The target is a DUF484 family protein from Psychromonas, possibly one domain of the full-length protein.

Target sequence: MKQNIETLLTLVAEANDGFTQTHLNLSTVVGLLEKNLQGSNAVTVDNLQKEKRLMFIILNAHPDMVGIGVGKTGTDDFDFIAQYPLLALSAKLILTLMTEHLLN

Starting antibody Fv, with VH and VL each numbered sequentially from its own first residue: VH: EVKLVESGPELKKPGETVKISCKASGFTYTNAPMNWVKQAPGKGLKWMGWILVDYGVTTYADDFKGRFAFSLETSASTAYLQINNLKNEDTATYFCARNEKGSPAMAYWGQGTTLTVSS VL: DIVMTQAPATLSVTPGDRVSLSCRASQSVLRNVYWYQQKSHESPRLLLKYASTLESGIPSRFSGSGSGSDFTLTINSVEPEDVGMYYCQNYFLIISTFGGGTKLEIK

Structure prediction before any mutation:
Amino acid sequence: MKQNIETLLTLVAEANDGFTQTHLNLSTVVGLLEKNLQGSNAVTVDNLQKEKRLMFIILNAHPDMVGIGVGKTGTDDFDFIAQYPLLALSAKLILTLMTEHLLN
Amino acid sequence: EVKLVESGPELKKPGETVKISCKASGFTYTNAPMNWVKQAPGKGLKWMGWILVDYGVTTYADDFKGRFAFSLETSASTAYLQINNLKNEDTATYFCARNEKGSPAMAYWGQGTTLTVSS
Amino acid sequence: DIVMTQAPATLSVTPGDRVSLSCRASQSVLRNVYWYQQKSHESPRLLLKYASTLESGIPSRFSGSGSGSDFTLTINSVEPEDVGMYYCQNYFLIISTFGGGTKLEIK
Repeated sequence: MKQNIETLLTLVAEANDGFTQTHLNLSTVVGLLEKNLQGSNAVTVDNLQKEKRLMFIILNAHPDMVGIGVGKTGTDDFDFIAQYPLLALSAKLILTLMTEHLLN
Repeated sequence: EVKLVESGPELKKPGETVKISCKASGFTYTNAPMNWVKQAPGKGLKWMGWILVDYGVTTYADDFKGRFAFSLETSASTAYLQINNLKNEDTATYFCARNEKGSPAMAYWGQGTTLTVSS
Repeated sequence: DIVMTQAPATLSVTPGDRVSLSCRASQSVLRNVYWYQQKSHESPRLLLKYASTLESGIPSRFSGSGSGSDFTLTINSVEPEDVGMYYCQNYFLIISTFGGGTKLEIK
């Protein structure tokens, strides 16, 4: 259970390293939100300049699935946009999601 | 042109099995669920669950755990709904519906398959 | 287990009326509510996403509001072609639930 959220955090941090190497003028922050809505944990990455947040959400009841949310930095509101099995996520896929959702 | 085409009407007896197909064409993406939705005659829409097209992973609503199975034939771009041990209460129209890219909104719907289960 | 409750069950109106259809969630779903129209003998059609975002191709007389647990679909000036069923739907992470529907009919 905690291994799944730690695995996700590692992947997001790796993707963020690639993101910041490509976008030198942006400030991004990776974070962990524990005890989120409906018994979930989330890894977040925020683009501070754009005030945009990408969220990777694991329900405790469904620990092998990751929901993807987008929202505004500093708020709890987010829109669900996709879901993936955790085993299907990679730093490369997460970097693609960051590029699609955090630059605009 | 994006399109979901379901198989034709089915007439069955209790205890039999049915397999309804939903063929997808024109989609430029594969990373969205295929949903199945039941509508009994004169009733509302009831979400049955989904299958992730890229991974074959399924989720079923509580009322549809057991006799119902979702599957894929990826080479034919076709999703299937199988209902085993049919009951009279399975009489309904069954829709497949696909999310739009990047959203859980069910933007694309099949025309519906009417299933009648009667003695 | 989220329950979506729609009211009223049936709404009889005159063309040109401004009408509002209610959808209430049993717990907060943020803005994760989607609205569909189903005309007689047709498949459902997506109207609104994320409570208030109008789907492409949907007339601007349709609008949505709400956040949390109370949501409203508004038709600013009803036209005869709007007759049919209206469903709200919640998607929360991996689970989806439809409301019971509101029938819109012309007097």

Every structure and every ranking described here was computed; no binding was measured at any point.

Round 1 took the starting design as its parent and made the edit Tyr55Met in VH, in the second heavy-chain loop (CDR-H2). It ranked far lower than the parent, which was kept. In the parent, VH Tyr55 lay against target Tyr84, Pro85 and Ala88, a patch made of an aromatic ring, a proline and a small nonpolar residue. With Met55 the model did not settle on a believable placement, so there were no new contacts to compare. Methionine is nonpolar and fairly long, but it has no ring, and the likeliest reading is that the loss of the aromatic face hurt.

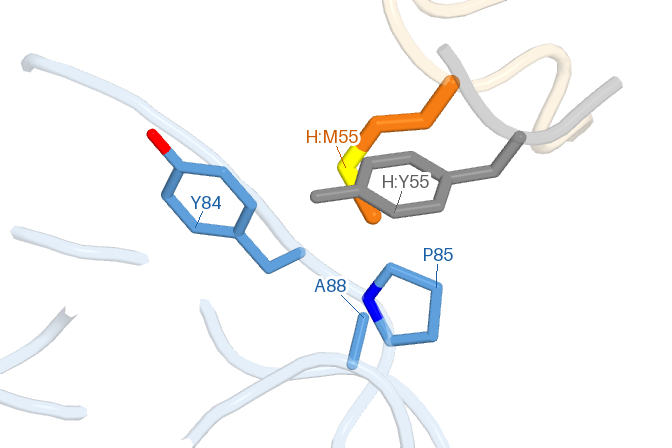
Close-up of VH Tyr55Met with target Tyr84, Pro85 and Ala88; the old side chain is gray, the new one orange and the target's residues blue. The close-ups each come from a single predicted structure, whose polar contacts are dashed; a bond that most other predictions lack is treated as absent in the text.

Round 2 turned to the light chain, with Leu93Val in VL, in the third light-chain loop (CDR-L3). This edit ranked far higher than the parent and was carried forward. Both side chains touched the same three target residues, Ile57, Leu59 and Phe80, all of them nonpolar. The list of contacts therefore does not account for the size of the gain. One possible reason is that the smaller valine filled this greasy site with less crowding while keeping its nonpolar character.

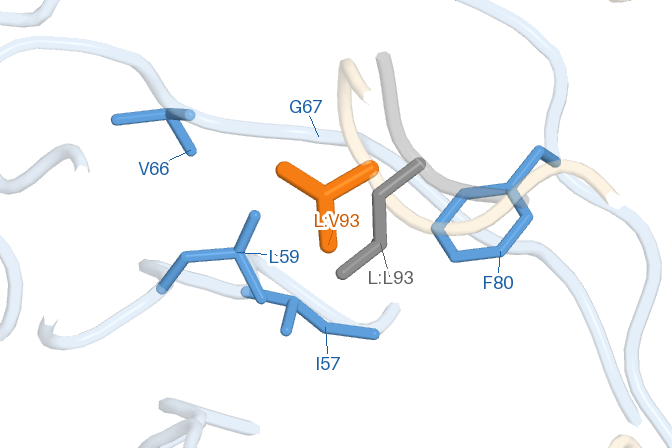
Close-up of VL Leu93Val with target Ile57, Leu59, Val66, Gly67 and Phe80.

Round 3 tried Pro104Trp in VH, in the third heavy-chain loop (CDR-H3). It ranked far lower, so the parent with VL Val93 stayed. Pro104 had been resting on target Phe80. The model gave no trustworthy placement for Trp104, and its contacts cannot be read. Tryptophan could in principle stack well against a phenylalanine, but it is much larger than proline, and its bulk was probably too much for the space here.

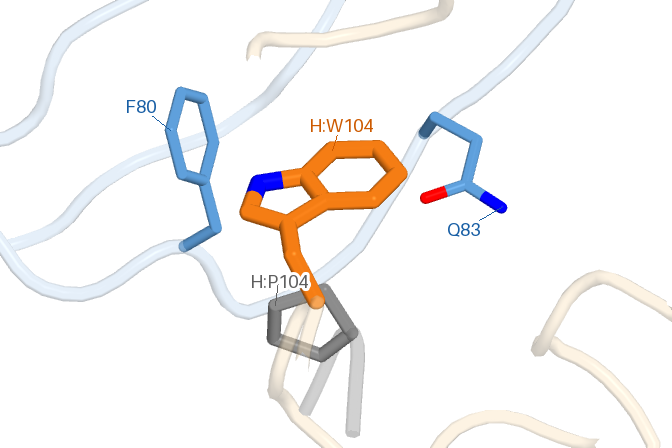
Close-up of VH Pro104Trp with target Phe80 and Gln83.

Round 4 went back to CDR-H2 with Tyr55Glu in VH. The edit ranked far lower than the parent and was dropped. Glu55 still touched target Pro85, but the contacts with target Tyr84 and Ala88 were gone. Elsewhere, VL Arg31 came up against target Asp77 and VL Tyr91 formed a hydrogen bond to target Gln83, yet these additions did not rescue the ranking. A short, charged side chain is a poor substitute for a broad aromatic one on a largely nonpolar patch, which is the probable cause.

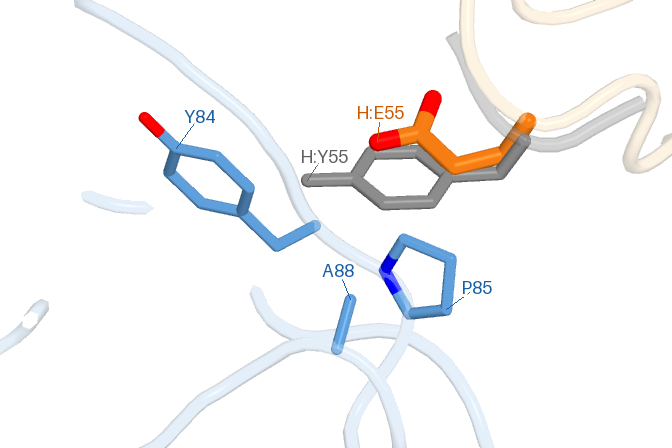
Close-up of VH Tyr55Glu with target Tyr84, Pro85 and Ala88.

Round 5 made the edit Pro33Arg in VH, in the first heavy-chain loop (CDR-H1). It ranked lower than the parent, by a plain margin rather than a drastic one, and was not kept. Pro33 had sat against target Gln83. Arg33 kept that contact, added a hydrogen bond to Gln83 and reached target Phe80 as well, while the neighboring VH Asn31 also gained hydrogen bonds to Gln83. On the other side of the interface, VL Leu30 lost its contact with target Phe78 and VL Tyr91 lost its contact with target Phe80. More contacts at the edited position did not mean a better design. Arginine's size and charge may have cost more than its new hydrogen bond returned.

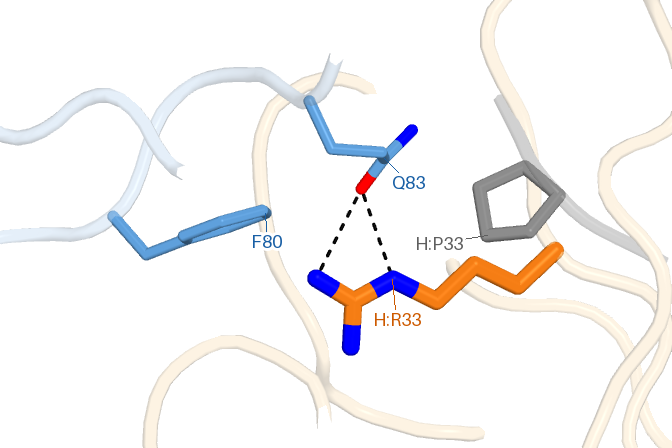
Close-up of VH Pro33Arg with target Phe80 and Gln83.

Round 6 tested a large aromatic at the position improved earlier, with Val93Phe in VL. It ranked far lower, and the parent kept its valine. Phe93 still met target Ile57 and Phe80 but no longer touched target Leu59. VL Leu30 also lost its contact with target Leu37, while VL Tyr91 picked up a hydrogen bond to target Gln83. Phenylalanine is nonpolar, so polarity is unlikely to be the problem; its size is the more plausible one.

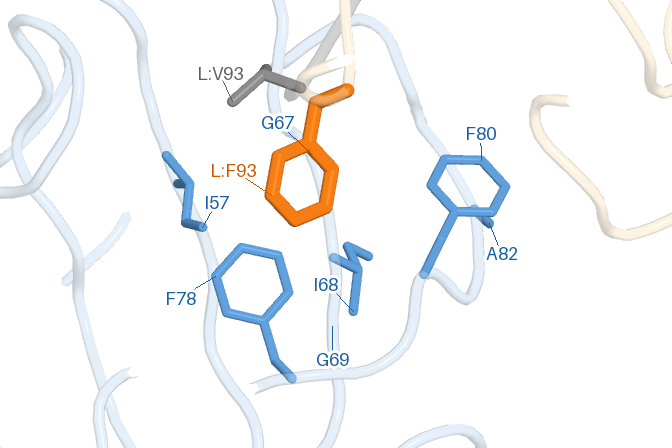
Close-up of VL Val93Phe with target Ile57, Gly67, Ile68, Gly69, Phe78, Phe80 and Ala82.

Round 7 placed a tryptophan in CDR-H3 through Ser103Trp in VH. The edit ranked far lower than the parent and went no further. In the parent, Ser103 made only marginal contact with target Phe80 and Ile81, which suggests a close approach with little side chain involved. The model could not place Trp103 with any confidence, so what it would touch is unknown. Replacing one of the smaller side chains with the largest one probably asked for room that this spot did not have.

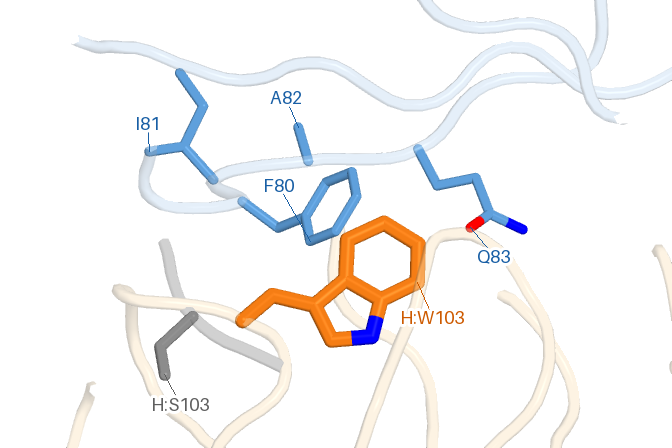
Close-up of VH Ser103Trp with target Phe80, Ile81, Ala82 and Gln83.

Round 8 put a positive charge into the light-chain site, with Val93Lys in VL. It ranked far lower, and the parent was unchanged. Val93 had been nestled among target Ile57, Leu59 and Phe80. For Lys93 there was no dependable placement, hence no contacts to interpret. A long, charged side chain is expected to hurt where the surroundings are nonpolar, since the charge would gain little there.

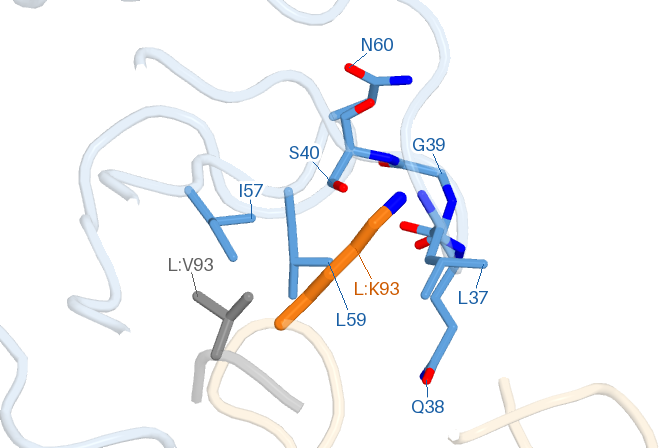
Close-up of VL Val93Lys, with the variant laid onto the earlier design's pose, and target Leu37, Gln38, Gly39, Ser40, Ile57, Leu59 and Asn60.

Round 9 moved one residue along CDR-L3 with Ile94Val in VL. It ranked higher than the parent, a plain gain, and became part of the new parent alongside Val93. Isoleucine and valine contacted the same target residues: Leu59, His62 and Met65. Again the contacts alone do not explain the improvement. Valine has the same branched, nonpolar character with one carbon fewer, so a slightly easier fit is a reasonable guess and no more than that.

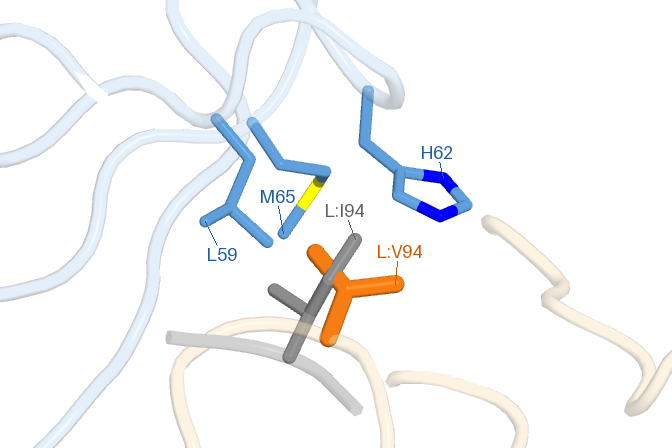
Close-up of VL Ile94Val with target Leu59, His62 and Met65.

Round 10 stayed at that position with Val94Leu in VL. This one ranked far lower than the parent, and Val94 was retained. Leu94 touched target Leu59, His62 and Met65, exactly as valine had, so the contacts give no reason for so large a drop. Nor can size be the whole story, because leucine is as large as the isoleucine that had been tolerated here. The two differ in where the side chain branches, and the site may be sensitive to that shape.

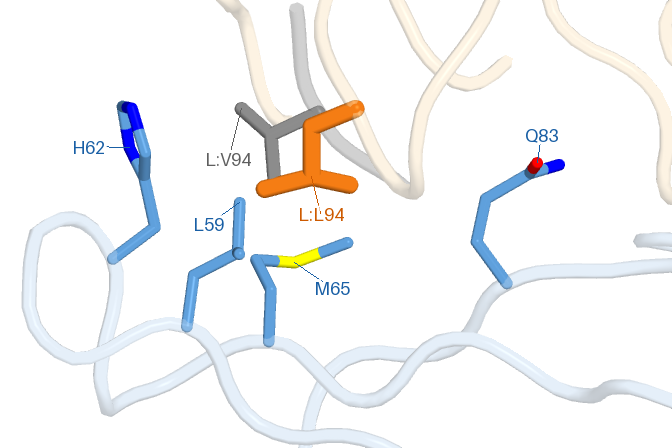
Close-up of VL Val94Leu with target Leu59, His62, Met65 and Gln83.

Round 11 returned to CDR-H2 for Tyr55Trp in VH. The result was about level with the parent, which stayed in place. Trp55 covered the same target residues as tyrosine, namely Tyr84, Pro85 and Ala88. Swapping one aromatic for another neither helped nor hurt in the prediction. Together with the poor rankings of methionine and glutamate, this supports the idea that an aromatic ring is what matters at the position.

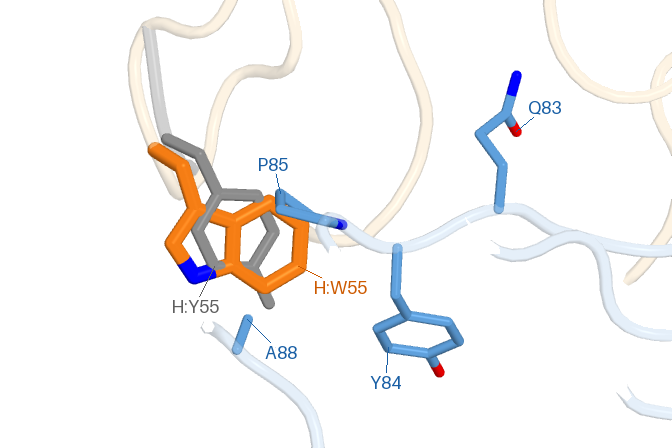
Close-up of VH Tyr55Trp with target Gln83, Tyr84, Pro85 and Ala88.

Round 12 repeated the edit Val93Phe in VL, now with Val94 beside it. It again ranked far lower, and the parent was kept. In this parent, Val93 contacted target Leu59, Gly67 and Phe80, and its backbone made a hydrogen bond to target Gln83. Phe93 touched more of the target, meeting Ile57, Leu59, Val66, Gly67 and Phe80, but the backbone hydrogen bond disappeared. So did the hydrogen bond from VL Asn32 to the backbone of target Phe80, and the contact between VL Phe92 and that same residue. The larger ring probably gained surface at the expense of the contacts around it.

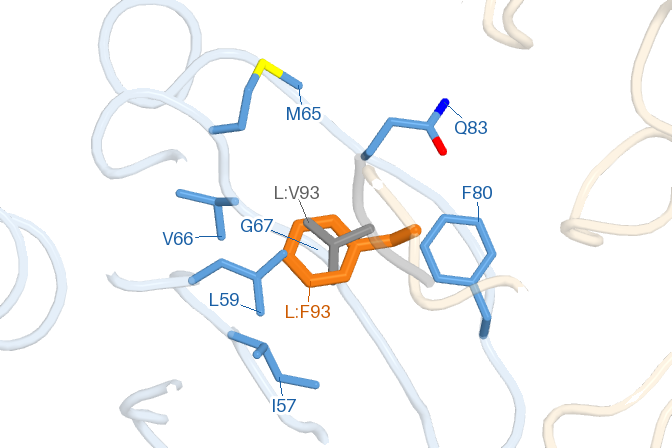
Close-up of VL Val93Phe, made beside Val94, with target Ile57, Leu59, Met65, Val66, Gly67, Phe80 and Gln83.

Round 13 revisited CDR-H1 with Pro33Gln in VH. The edit ranked higher than the parent by a plain margin and was carried forward. Where Pro33 had only lain against target Gln83, Gln33 did so and also formed a hydrogen bond to it. Other contacts shifted too: VH Trp50 moved onto Gln83 as VH Leu52 left it, VL Ser28 and Asn32 gained hydrogen bonds to target Gln38 and to the backbone of target Phe78, and VL Phe92 lost its contacts with target Leu59 and Phe80. A polar, uncharged side chain facing another of its kind is a sensible match, and it may have worked where arginine did not because it is smaller and carries no charge.

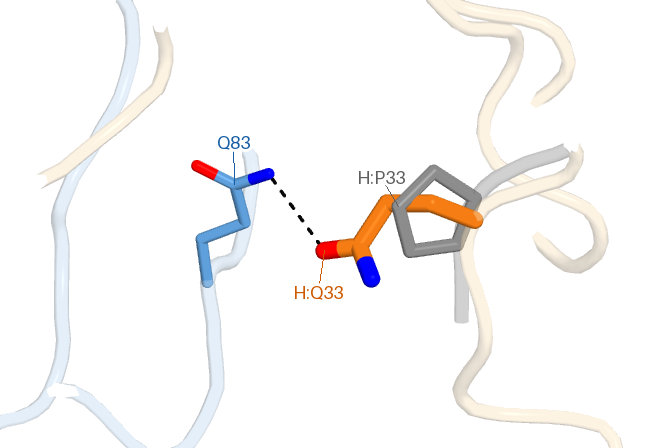
Close-up of VH Pro33Gln with target Gln83.

Round 14 made a milder change in CDR-H3, Pro104Val in VH. It ranked about level with the parent, so proline remained. Val104 held on to target Phe80 and added a contact with target Ile81. Against that, VH Gln33 lost its hydrogen bond to target Gln83, and the backbone pairing between VH Ser103 and target Ile81 was no longer seen. Gains and losses may simply have offset each other. A modest nonpolar residue seems acceptable here, whereas the far bulkier tryptophan was not.

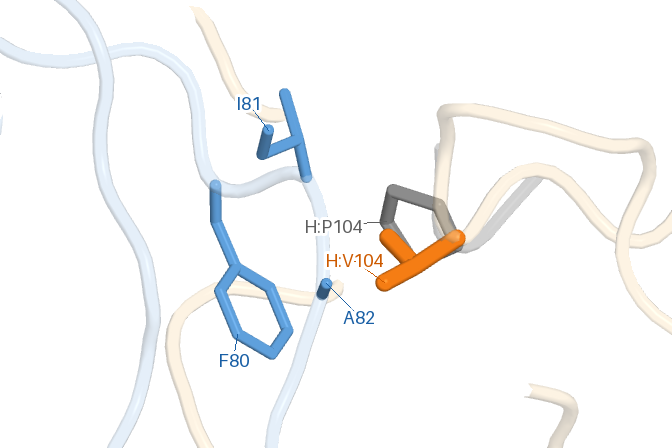
Close-up of VH Pro104Val with target Phe80, Ile81 and Ala82.

Round 15 tried Val94Met in VL. It ranked lower than the parent, plainly though not drastically, and was set aside. Met94 kept contact with target Leu59, His62 and Met65, but the hydrogen bond from the backbone of residue 94 to target Gln83 was lost. The backbone pairing of VH Ser103 with target Ile81 went as well. Methionine is nonpolar like valine but longer, and that extra length may have disturbed the close approach of the backbone.

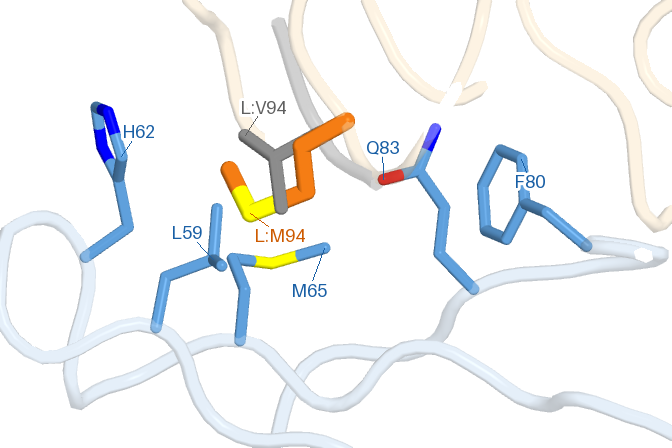
Close-up of VL Val94Met with target Leu59, His62, Met65, Phe80 and Gln83.

The best design overall was the parent left standing after these rounds, carrying Pro33Gln in VH plus Leu93Val and Ile94Val in VL. It ranked far higher than the starting design, and its predicted interface was a confident one.

Final antibody Fv, VH and VL: VH: EVKLVESGPELKKPGETVKISCKASGFTYTNAQMNWVKQAPGKGLKWMGWILVDYGVTTYADDFKGRFAFSLETSASTAYLQINNLKNEDTATYFCARNEKGSPAMAYWGQGTTLTVSS VL: DIVMTQAPATLSVTPGDRVSLSCRASQSVLRNVYWYQQKSHESPRLLLKYASTLESGIPSRFSGSGSGSDFTLTINSVEPEDVGMYYCQNYFVVISTFGGGTKLEIK

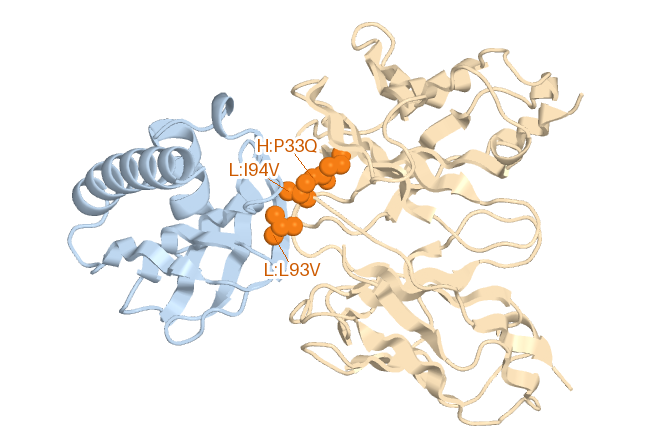
The whole final complex, with the target pale blue, the binder pale orange and the side chains that differ from the start shown as orange spheres.

What the predictions favor for this target is a close fit over a mostly nonpolar strand surface, with a few well-placed polar contacts. VL positions 93 and 94 carry much of it. Position 93, over target Ile57, Leu59 and Phe80, favors valine: leucine ranked far lower, and so did phenylalanine, twice, and lysine. Position 94, over target Leu59, His62 and Met65, also favors valine, with isoleucine somewhat behind, methionine lower and leucine far lower. Small, branched and nonpolar describes what suits both places, although the contacts do not fully explain why.

VH position 55 wants an aromatic ring against target Tyr84, Pro85 and Ala88. Tyrosine and tryptophan are predicted to be equivalent, while methionine and glutamate are expected to hurt badly. VH position 33 faces target Gln83 and favors glutamine over proline; arginine ranked below proline, though in an earlier parent, so an additional hydrogen bond is not enough by itself. In CDR-H3, position 104 accepts proline or valine beside target Phe80, and position 103 is best left as serine, the only alternative tried being tryptophan. Tryptophan is expected to hurt at both.

The things to avoid, then, are bulk in CDR-H3 and at VL 93, charge at VL 93, and the loss of the ring at VH 55. It is also unwise to judge an edit by its contacts alone, since several variants kept or even extended theirs and still ranked lower.